# Side-chain swaps in a minibinder against a bacterial peptidyl-prolyl cis-trans isomerase

The target is a bacterial peptidyl-prolyl cis-trans isomerase.

Target sequence: MKPRVVTFHYTLKDKDGNLIDSSEGSHPLSYLEGGGQIISGLEDEIKNLKDGDKKIIPVSADKAYGVRNPDLVFDVPKSQFPQDEELQVGMMFQTDEPETIYTITEIKAETIMVDGNHPLAGVDLVFDVQIITTREATDEEVSHGHVHGEGGHHHHH

Starting binder sequence: MNITLYSGKYIKLAYEQYYDNNVYEKLSEKEKKKFDKTKKLFEKQVKKYGAAALIYFRVAIKRWLKQ

Computed backbone of the complex, before any changes:
Amino acid sequence: MKPRVVTFHYTLKDKDGNLIDSSEGSHPLSYLEGGGQIISGLEDEIKNLKDGDKKIIPVSADKAYGVRNPDLVFDVPKSQFPQDEELQVGMMFQTDEPETIYTITEIKAETIMVDGNHPLAGVDLVFDVQIITTREATDEEVSHGHVHGEGGHHHHH
Amino acid sequence: MNITLYSGKYIKLAYEQYYDNNVYEKLSEKEKKKFDKTKKLFEKQVKKYGAAALIYFRVAIKRWLKQ
């Protein structure tokens, strides 16, 4: 079967019911089926949904943003950061090996504590999804592995 | 090791630019340099991870705004 492009709104809570994020009042998300563009726990549950369907989808951390990796939490000497900027909690950074984005979590006397985990790593999630539209992906979208700019997203292609 | 810093301000602006293509022209030349760097990171992550990257940046922006 040909993959779809699915556009949906969501409200995301943790298992205790605390609101984490919602796309309501903002832009919905679009993804290409089979492209690895959403977490597996969501994609498996959305694949049979149609325009207008709603579903509440619990997703364990291992099928969401993964378990926390403690090796990605460590202190870095302040001397390794650019000296011409004031460091602040919540700033993000990359190194010369840019595969991981780190967030500054604590500023100490001589060091900066950083965290390279996804902010939702280790969190069991509950997605309340509303399917807005589904359509067949174009041959170009399948070939390139991503959604084309139709549907409200800006692309440089 | 070289570290590239990204402020929450420019992450938020990159997110807004992704949906509303008029943020760039309102920036000063100094701001454009920082924005260009941050926009490149943002777009690379969205191209690689799709909607998962968008949720990542939404959560990161919210944490920054609470500072």

Every structure and every effect on binding described here is a computed prediction, not a measurement.

## Alanine 52 to aspartate

Binder Ala52, in helix 3, makes a main-chain hydrogen bond with target Gln37. Swapping it for aspartate is expected to enhance affinity, and this mutant becomes the parent, the design on which further swaps are made and judged.

Asp52 keeps that bond, rests against target Gln37 and Ile38, and adds hydrogen bonds to the target's Ile39 backbone and Tyr65. A short carboxylate probably suits this site because it can accept bonds from both a backbone amide and a phenolic hydroxyl.

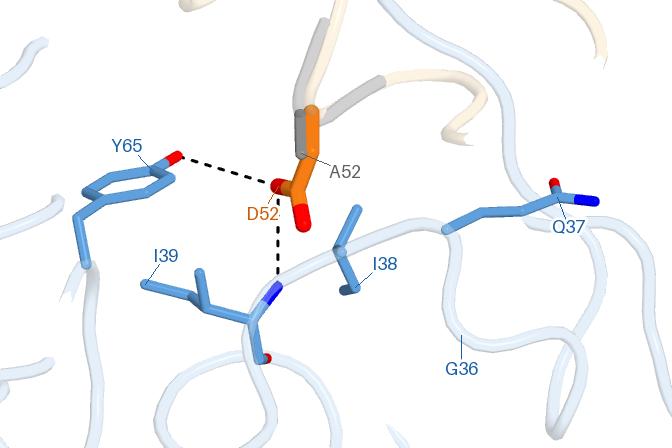
Alanine 52 to aspartate, with the old side chain in gray, the new one in orange, and target Gln37, Ile38, Ile39 and Tyr65 in blue. In every panel, a dashed line is a polar contact in that particular model; the text follows the consensus of the predictions, so the two can differ.

## Lysine 34 to histidine

Lys34, in binder helix 2, forms a salt bridge with target Glu85. Histidine leaves predicted affinity about the same, and the parent stays. His34 only grazes the glutamate, but binder Lys37 takes over the salt bridge, which may explain the tolerance.

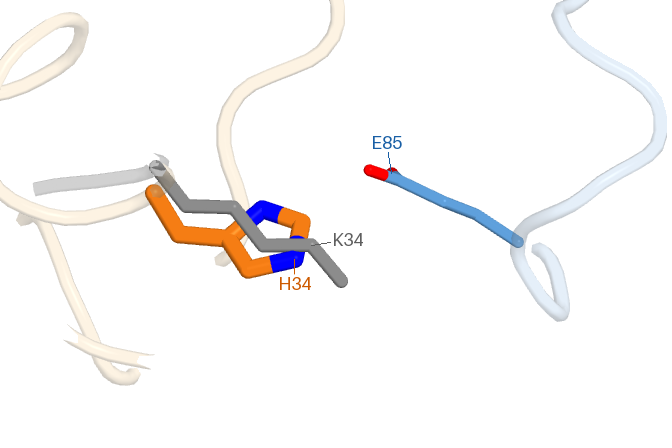
Lysine 34 to histidine, beside target Glu85.

## Tyrosine 19 to phenylalanine

Tyr19, in binder helix 1, lies against target His27. Removing its hydroxyl is computed to be neutral, and the swap is not adopted. Phenylalanine meets the same histidine, suggesting that the ring supplies the useful contact.

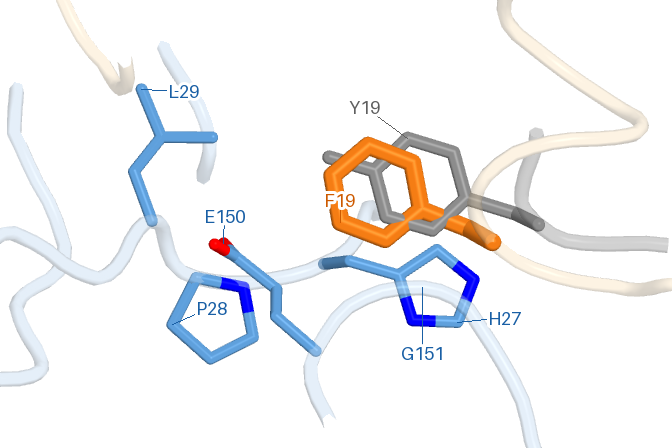
Tyrosine 19 to phenylalanine, with target His27, Pro28 and Leu29.

## Tyrosine 49 to phenylalanine

Binder Tyr49, in helix 2, has only glancing contact with target Gly36 and Gln37. The phenylalanine mutant ranks level with the parent, which is retained. The new ring is just as peripheral, so the hydroxyl appears to contribute little.

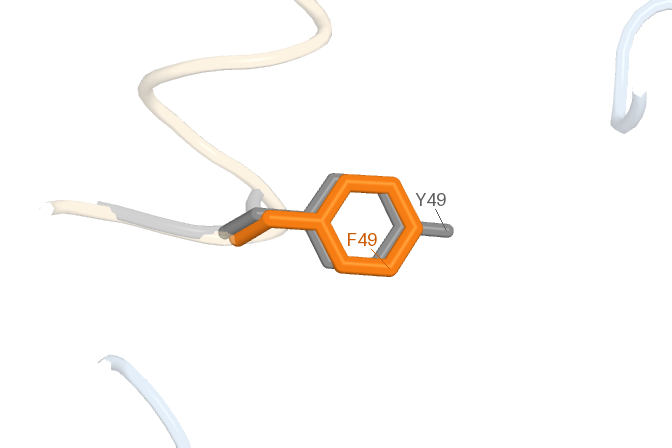
Tyrosine 49 to phenylalanine, with no target residue near enough to draw.

## Isoleucine 3 to arginine and alanine 51 to valine

Ile3, in the binder's opening loop, nestles among target Gln80, Phe81, Pro82 and Phe93. Ala51, in binder helix 3, touches target Leu29 and shares a main-chain hydrogen bond with Gln37. Together the swaps give a large predicted loss and are discarded.

The binder shifts its pose. Arg3 moves to target Thr95, Pro98 and the Glu97 backbone, while binder Tyr6 trades its main-chain bond with target Met92 for one with Gln94. Val51 adds contacts with target Phe8, Tyr31 and Ile38. Losing a hydrophobic anchor or crowding position 51 could each be responsible, and this mutant cannot separate them.

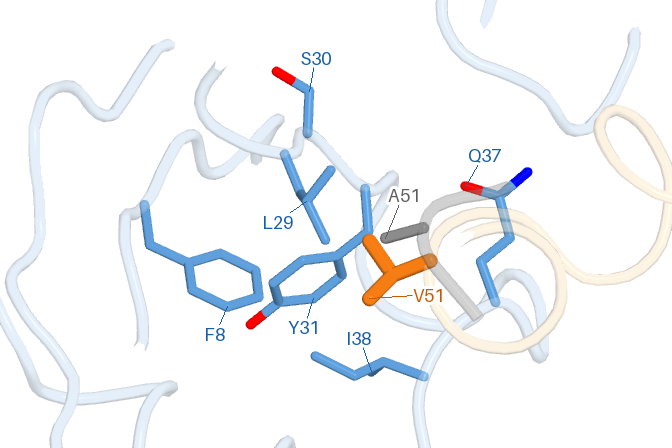
Alanine 51 to valine, with target Phe8, Leu29, Tyr31, Gln37 and Ile38.

## Alanine 51 to leucine

Here binder Ala51, next to target Leu29 and Gln37, changes alone. Leucine is expected to reduce affinity, so alanine stays.

Leu51 reaches target Phe8 and Ile38, but its neighbors readjust: binder Asp52 leans on target Tyr65 instead of Gln37, and binder Ile55 loses target Leu29. The extra bulk probably disturbs the seating of helix 3.

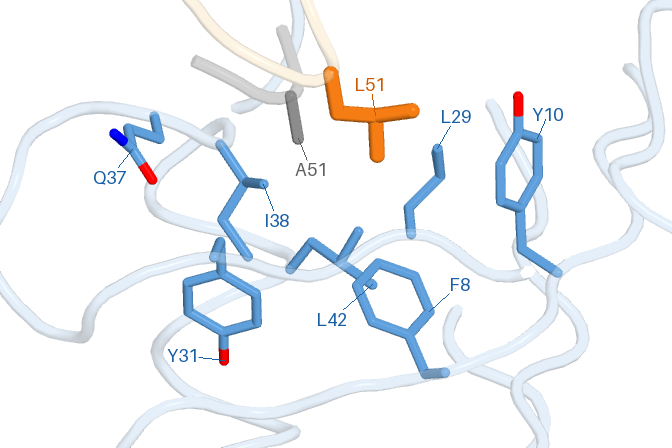
Alanine 51 to leucine, among target Phe8, Leu29, Gln37 and Ile38.

## Leucine 5 to valine

Leu5, in the binder's opening loop, contacts target Phe81, Pro82, Glu85, Leu87 and Met91. Valine brings no clear predicted change and is not carried forward. It still reaches target Pro82, Leu87 and Met91, so a smaller hydrophobic group seems to cover enough of this patch.

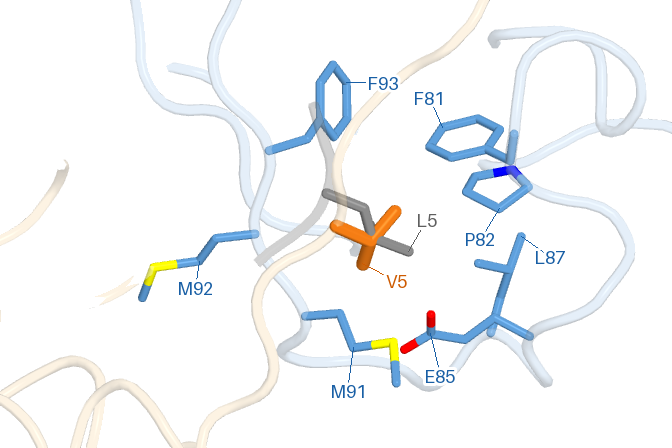
Leucine 5 to valine, with target Phe81, Pro82, Glu85, Leu87 and Met91.

## Isoleucine 11 to lysine

Ile11, in binder helix 1, rests on target Met92. Lysine is computed to be strongly unfavorable, and the parent stands. Lys11 still touches the methionine and adds a hydrogen bond to the backbone of target Gly90. That bond probably cannot repay the cost of drawing a charge out of water into nonpolar surroundings.

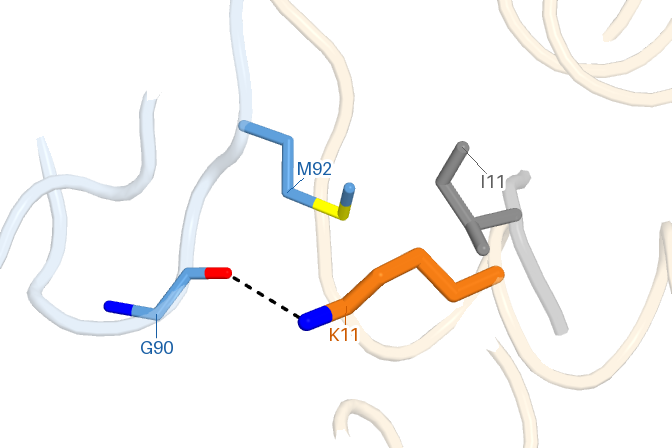
Isoleucine 11 to lysine, beside target Gly90 and Met92.

## Leucine 41 to asparagine

Binder Leu41, in helix 2, sits against target Ile101. The asparagine mutant ranks lower and is set aside. Asn41 loses the isoleucine and merely brushes target Gln94. Although binder Phe57 now reaches target Ile101, a short polar side chain seems a poor cover for this hydrophobic spot.

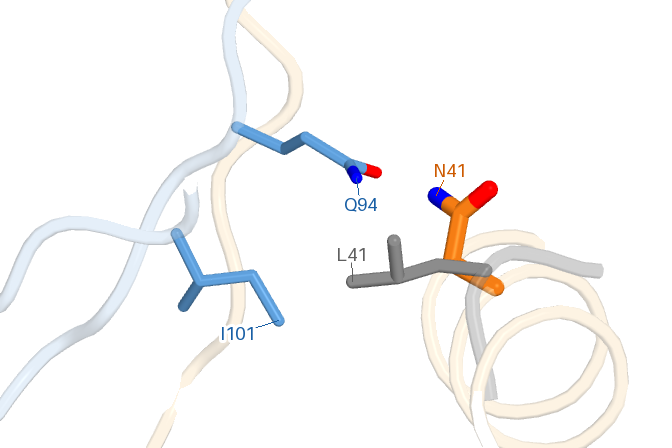
Leucine 41 to asparagine, with target Gln94 and Ile101.

## Alanine 51 to asparagine

This swap puts a polar amide where binder Ala51 meets target Leu29 and Gln37. The result is a predicted loss, and alanine is kept.

Asn51 gains contact with target Ile38 and a hydrogen bond to the Ser30 backbone, yet binder Asp52 again loses its packing against target Gln37. Since leucine and asparagine cause a similar disturbance, size is a likelier cause than polarity.

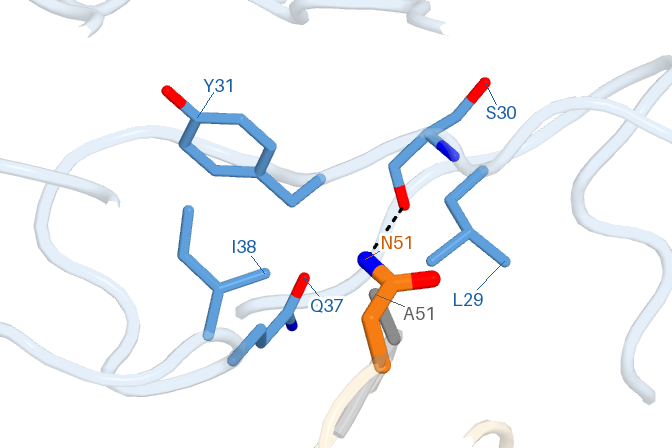
Alanine 51 to asparagine, with target Leu29, Ser30, Gln37 and Ile38.

## Tryptophan 64 to tyrosine

Trp64, in binder helix 3, leans on target Gly90. With tyrosine, predicted affinity is essentially unchanged, and the parent remains. Tyr64 has no persistent contact with the target, which suggests that the tryptophan's contact is dispensable.

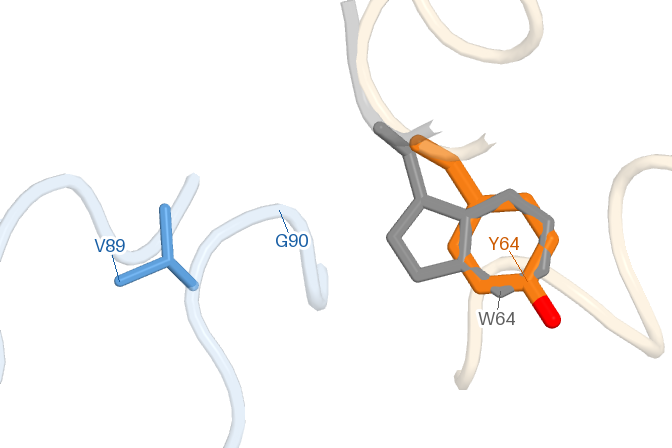
Tryptophan 64 to tyrosine, near target Val89 and Gly90.

## Glycine 8 to proline

Gly8, at the start of binder helix 1, makes no lasting contact with the target. Proline is computed to be favorable, and this mutant becomes the parent.

Pro8 lies against target Gly90 and Met91, and binder Leu5 gains target Phe93, although binder Thr4 and Tyr6 lose their hydrogen bonds with target Gln94. Proline offers nonpolar surface and restricts the backbone where a helix readily accommodates it. Either property could contribute.

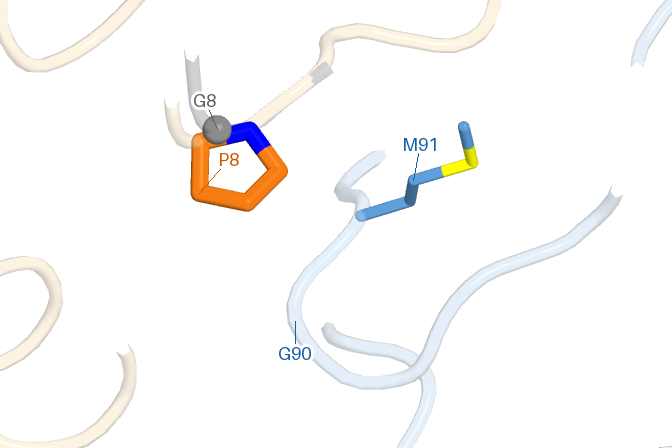
Glycine 8 to proline, beside target Gly90 and Met91.

## Phenylalanine 57 to glutamine

Phe57, in binder helix 3, only skims target Met92 in this parent. Glutamine is expected to reduce affinity sharply and is rejected. Gln57 makes the same faint contact, so the target contacts do not explain the result. The ring may instead support the binder's own hydrophobic core.

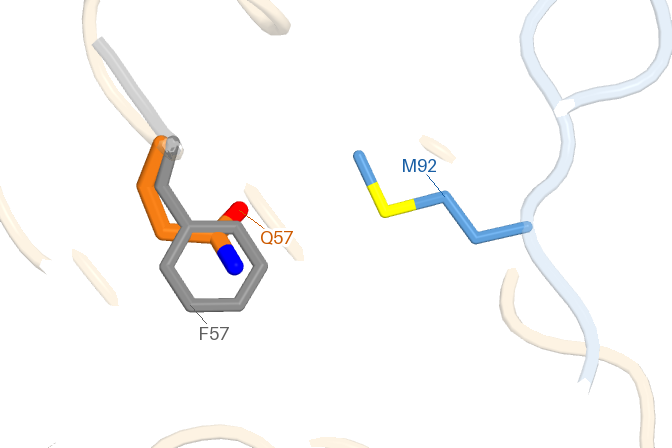
Phenylalanine 57 to glutamine, beside target Met92.

## Leucine 5 to glutamate and proline 8 to histidine

Binder Leu5 touches target Phe81, Pro82, Glu85, Met91 and Phe93, while binder Pro8 covers target Gly90 and Met91. The double mutant ranks far lower, and neither swap is kept.

Glu5 retains packing only with target Phe93 and brings its negative charge close to Glu85. His8 contacts target Gly90, Met91 and Met92 and bonds to the glycine's backbone. Charge repulsion and lost hydrophobic cover are plausible causes, but removing the proline may also matter.

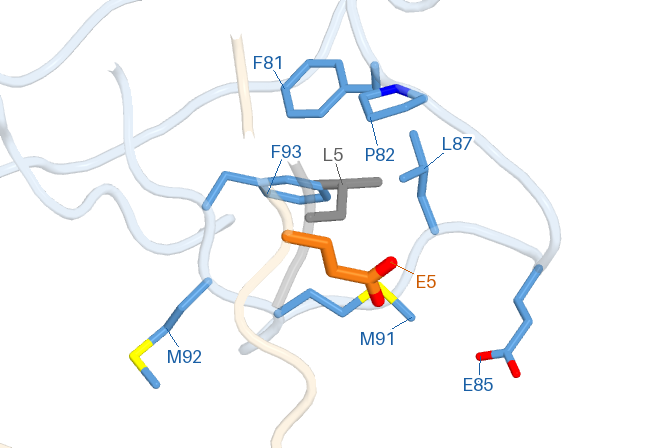
Leucine 5 to glutamate, with target Phe81, Pro82, Glu85, Met91 and Phe93.

## Tyrosine 49 to asparagine

This swap removes the ring of binder Tyr49, at the fringe of target Gly36 and Gln37. It is computed to be neutral, leaving the parent in place. Asn49 is equally marginal, and together with the phenylalanine mutant it implies that this position does little for recognition.

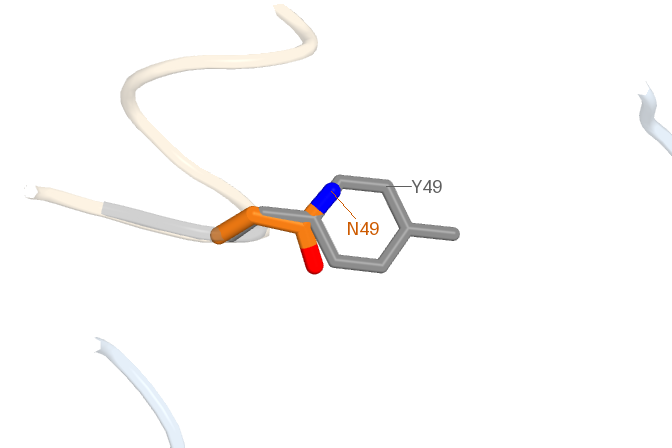
Tyrosine 49 to asparagine, with no target residue within drawing range.

## Tyrosine 19 to phenylalanine and leucine 41 to phenylalanine

In this parent, binder Tyr19 contacts target His27 and Gly151, and binder Leu41 only lightly meets target Gln94 and Ile101. Changing both to phenylalanine gives a predicted gain, and both pass into the new parent.

Phe19 keeps target His27 and forms a hydrogen bond through its backbone to His153. Phe41 settles onto target Gln94 and Ile101, while binder Phe57 replaces Ile11 against target Met92. The earlier neutral swap at position 19 points toward fuller packing at 41 as the cause, but Phe41 is not tested alone, so the credit belongs to the pair.

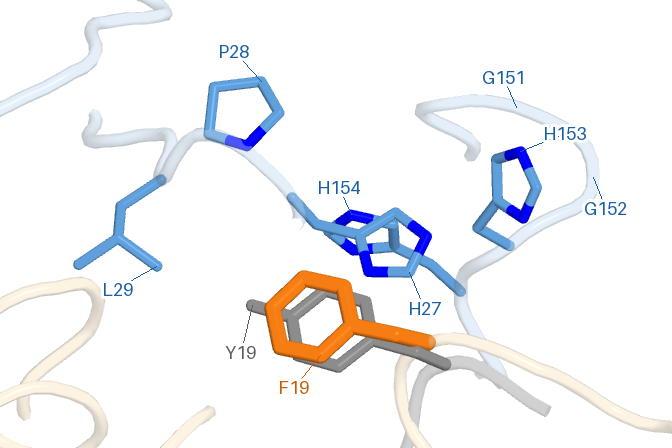
Tyrosine 19 to phenylalanine, with target His27, Gly151 and His153.

## Asparagine 21 to glycine and valine 59 to methionine

Asn21, in a binder loop, grazes target Gly152 and His155, and Val59, in binder helix 3, rests on target Pro119 and Leu120. The double mutant ranks alongside the parent and is not adopted. Gly21 has no stable target contact, while Met59 keeps the valine's partners and also reaches target Asp21. Both sites seem tolerant, though opposing effects could cancel.

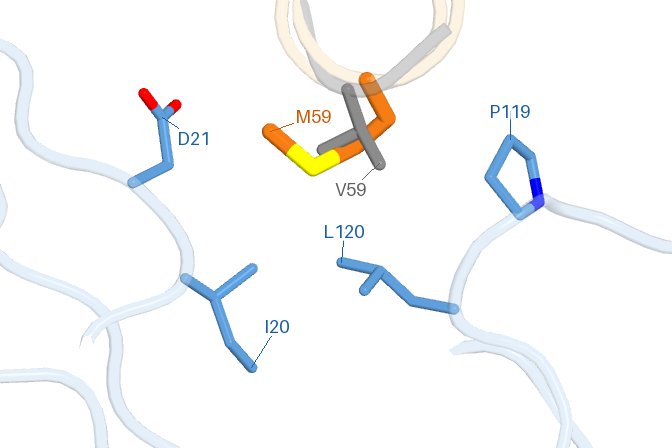
Valine 59 to methionine, with target Ile20, Asp21, Pro119 and Leu120.

## Phenylalanine 19 to lysine

Binder Phe19 lies against target His27, with its backbone bonded to His153. Lysine is computed to be unfavorable, so phenylalanine stays.

Lys19 still touches target His27, bonds to the Pro28 backbone and forms a salt bridge with Glu150. Elsewhere, binder Tyr6 and Phe57 lose packing against target Met92, and binder Pro8 loses target Met91. The new polar links apparently do not make up for the missing ring and these lost contacts.

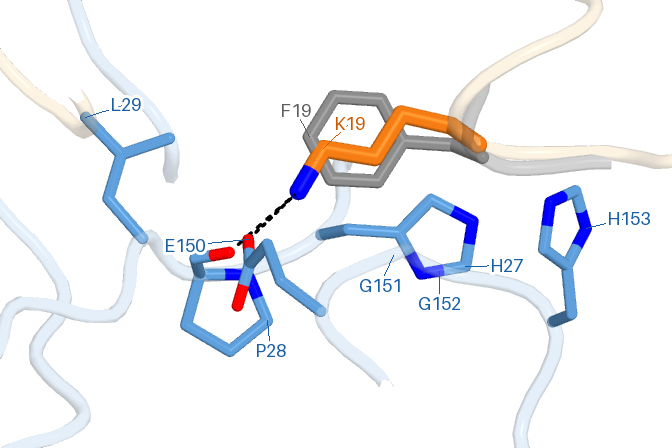
Phenylalanine 19 to lysine, with target His27, Pro28, Glu150 and His153.

## Lysine 47 to serine and arginine 58 to lysine

Lys47, in binder helix 2, touches target His146. Arg58, in binder helix 3, forms a salt bridge with target Asp21 and hydrogen bonds to Tyr10 and the Ser22 backbone. Swapping both has little predicted effect, and the parent is retained.

Ser47 hardly reaches the histidine. Lys58 loses target Tyr10 but preserves the other links, and binder Lys62 gains a bond to the backbone of target Ile20. Keeping a positive charge beside the aspartate may be sufficient.

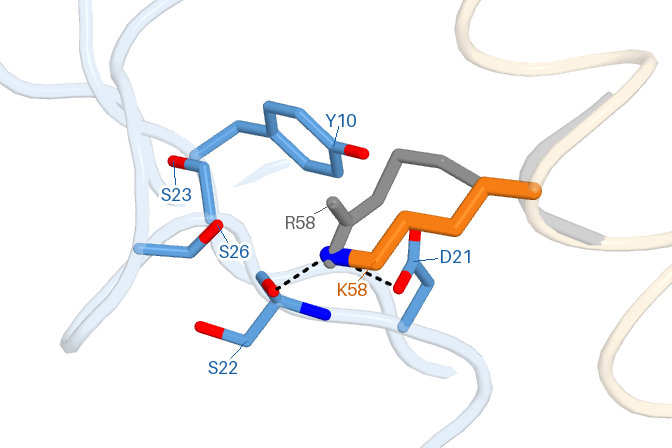
Arginine 58 to lysine, with target Tyr10, Asp21 and Ser22.

## The resulting design

The best design carries glycine 8 to proline, tyrosine 19 to phenylalanine, leucine 41 to phenylalanine and alanine 52 to aspartate. It ranks far higher than the starting binder, and its interface is predicted with confidence.

Final binder sequence: MNITLYSPKYIKLAYEQYFDNNVYEKLSEKEKKKFDKTKKFFEKQVKKYGADALIYFRVAIKRWLKQ

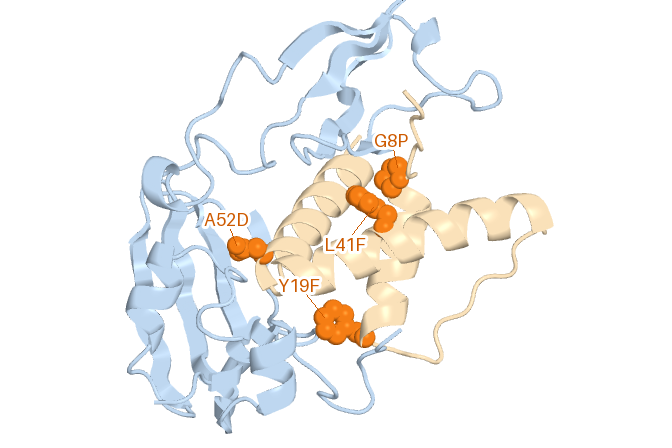
The whole final complex, with the target in pale blue, the binder in pale orange and the side chains that differ from the start as orange spheres.

## What this target wants from a binder

The predictions favor a closely seated helix 3, with a small alanine at binder position 51 and an aspartate at 52 to bond with target Ile39 and Tyr65. Along that helix, a positive side chain at 58 pairs with target Asp21, and a nonpolar one at 59 covers target Pro119 and Leu120. Binder Ile55, Tyr56, Lys62 and Arg63 also line the interface, although their preferences are untested.

Around target Phe81, Met91, Met92 and Phe93, the predictions favor hydrophobic residues at binder positions 11 and 57, proline at 8 and, on less direct evidence, hydrophobic residues at 3 and 5. They also favor an aromatic ring at 19 against target His27 and a large nonpolar group at 41 against target Ile101, with paired phenylalanines ranking best.

The swaps to avoid, by these predictions, enlarge position 51, put charged or polar groups at the hydrophobic sites, or possibly place an acid beside target Glu85. Several such mutants gain a hydrogen bond and still rank lower. Binder positions 34, 49 and 64 tolerate the swaps tried but offer no predicted gain.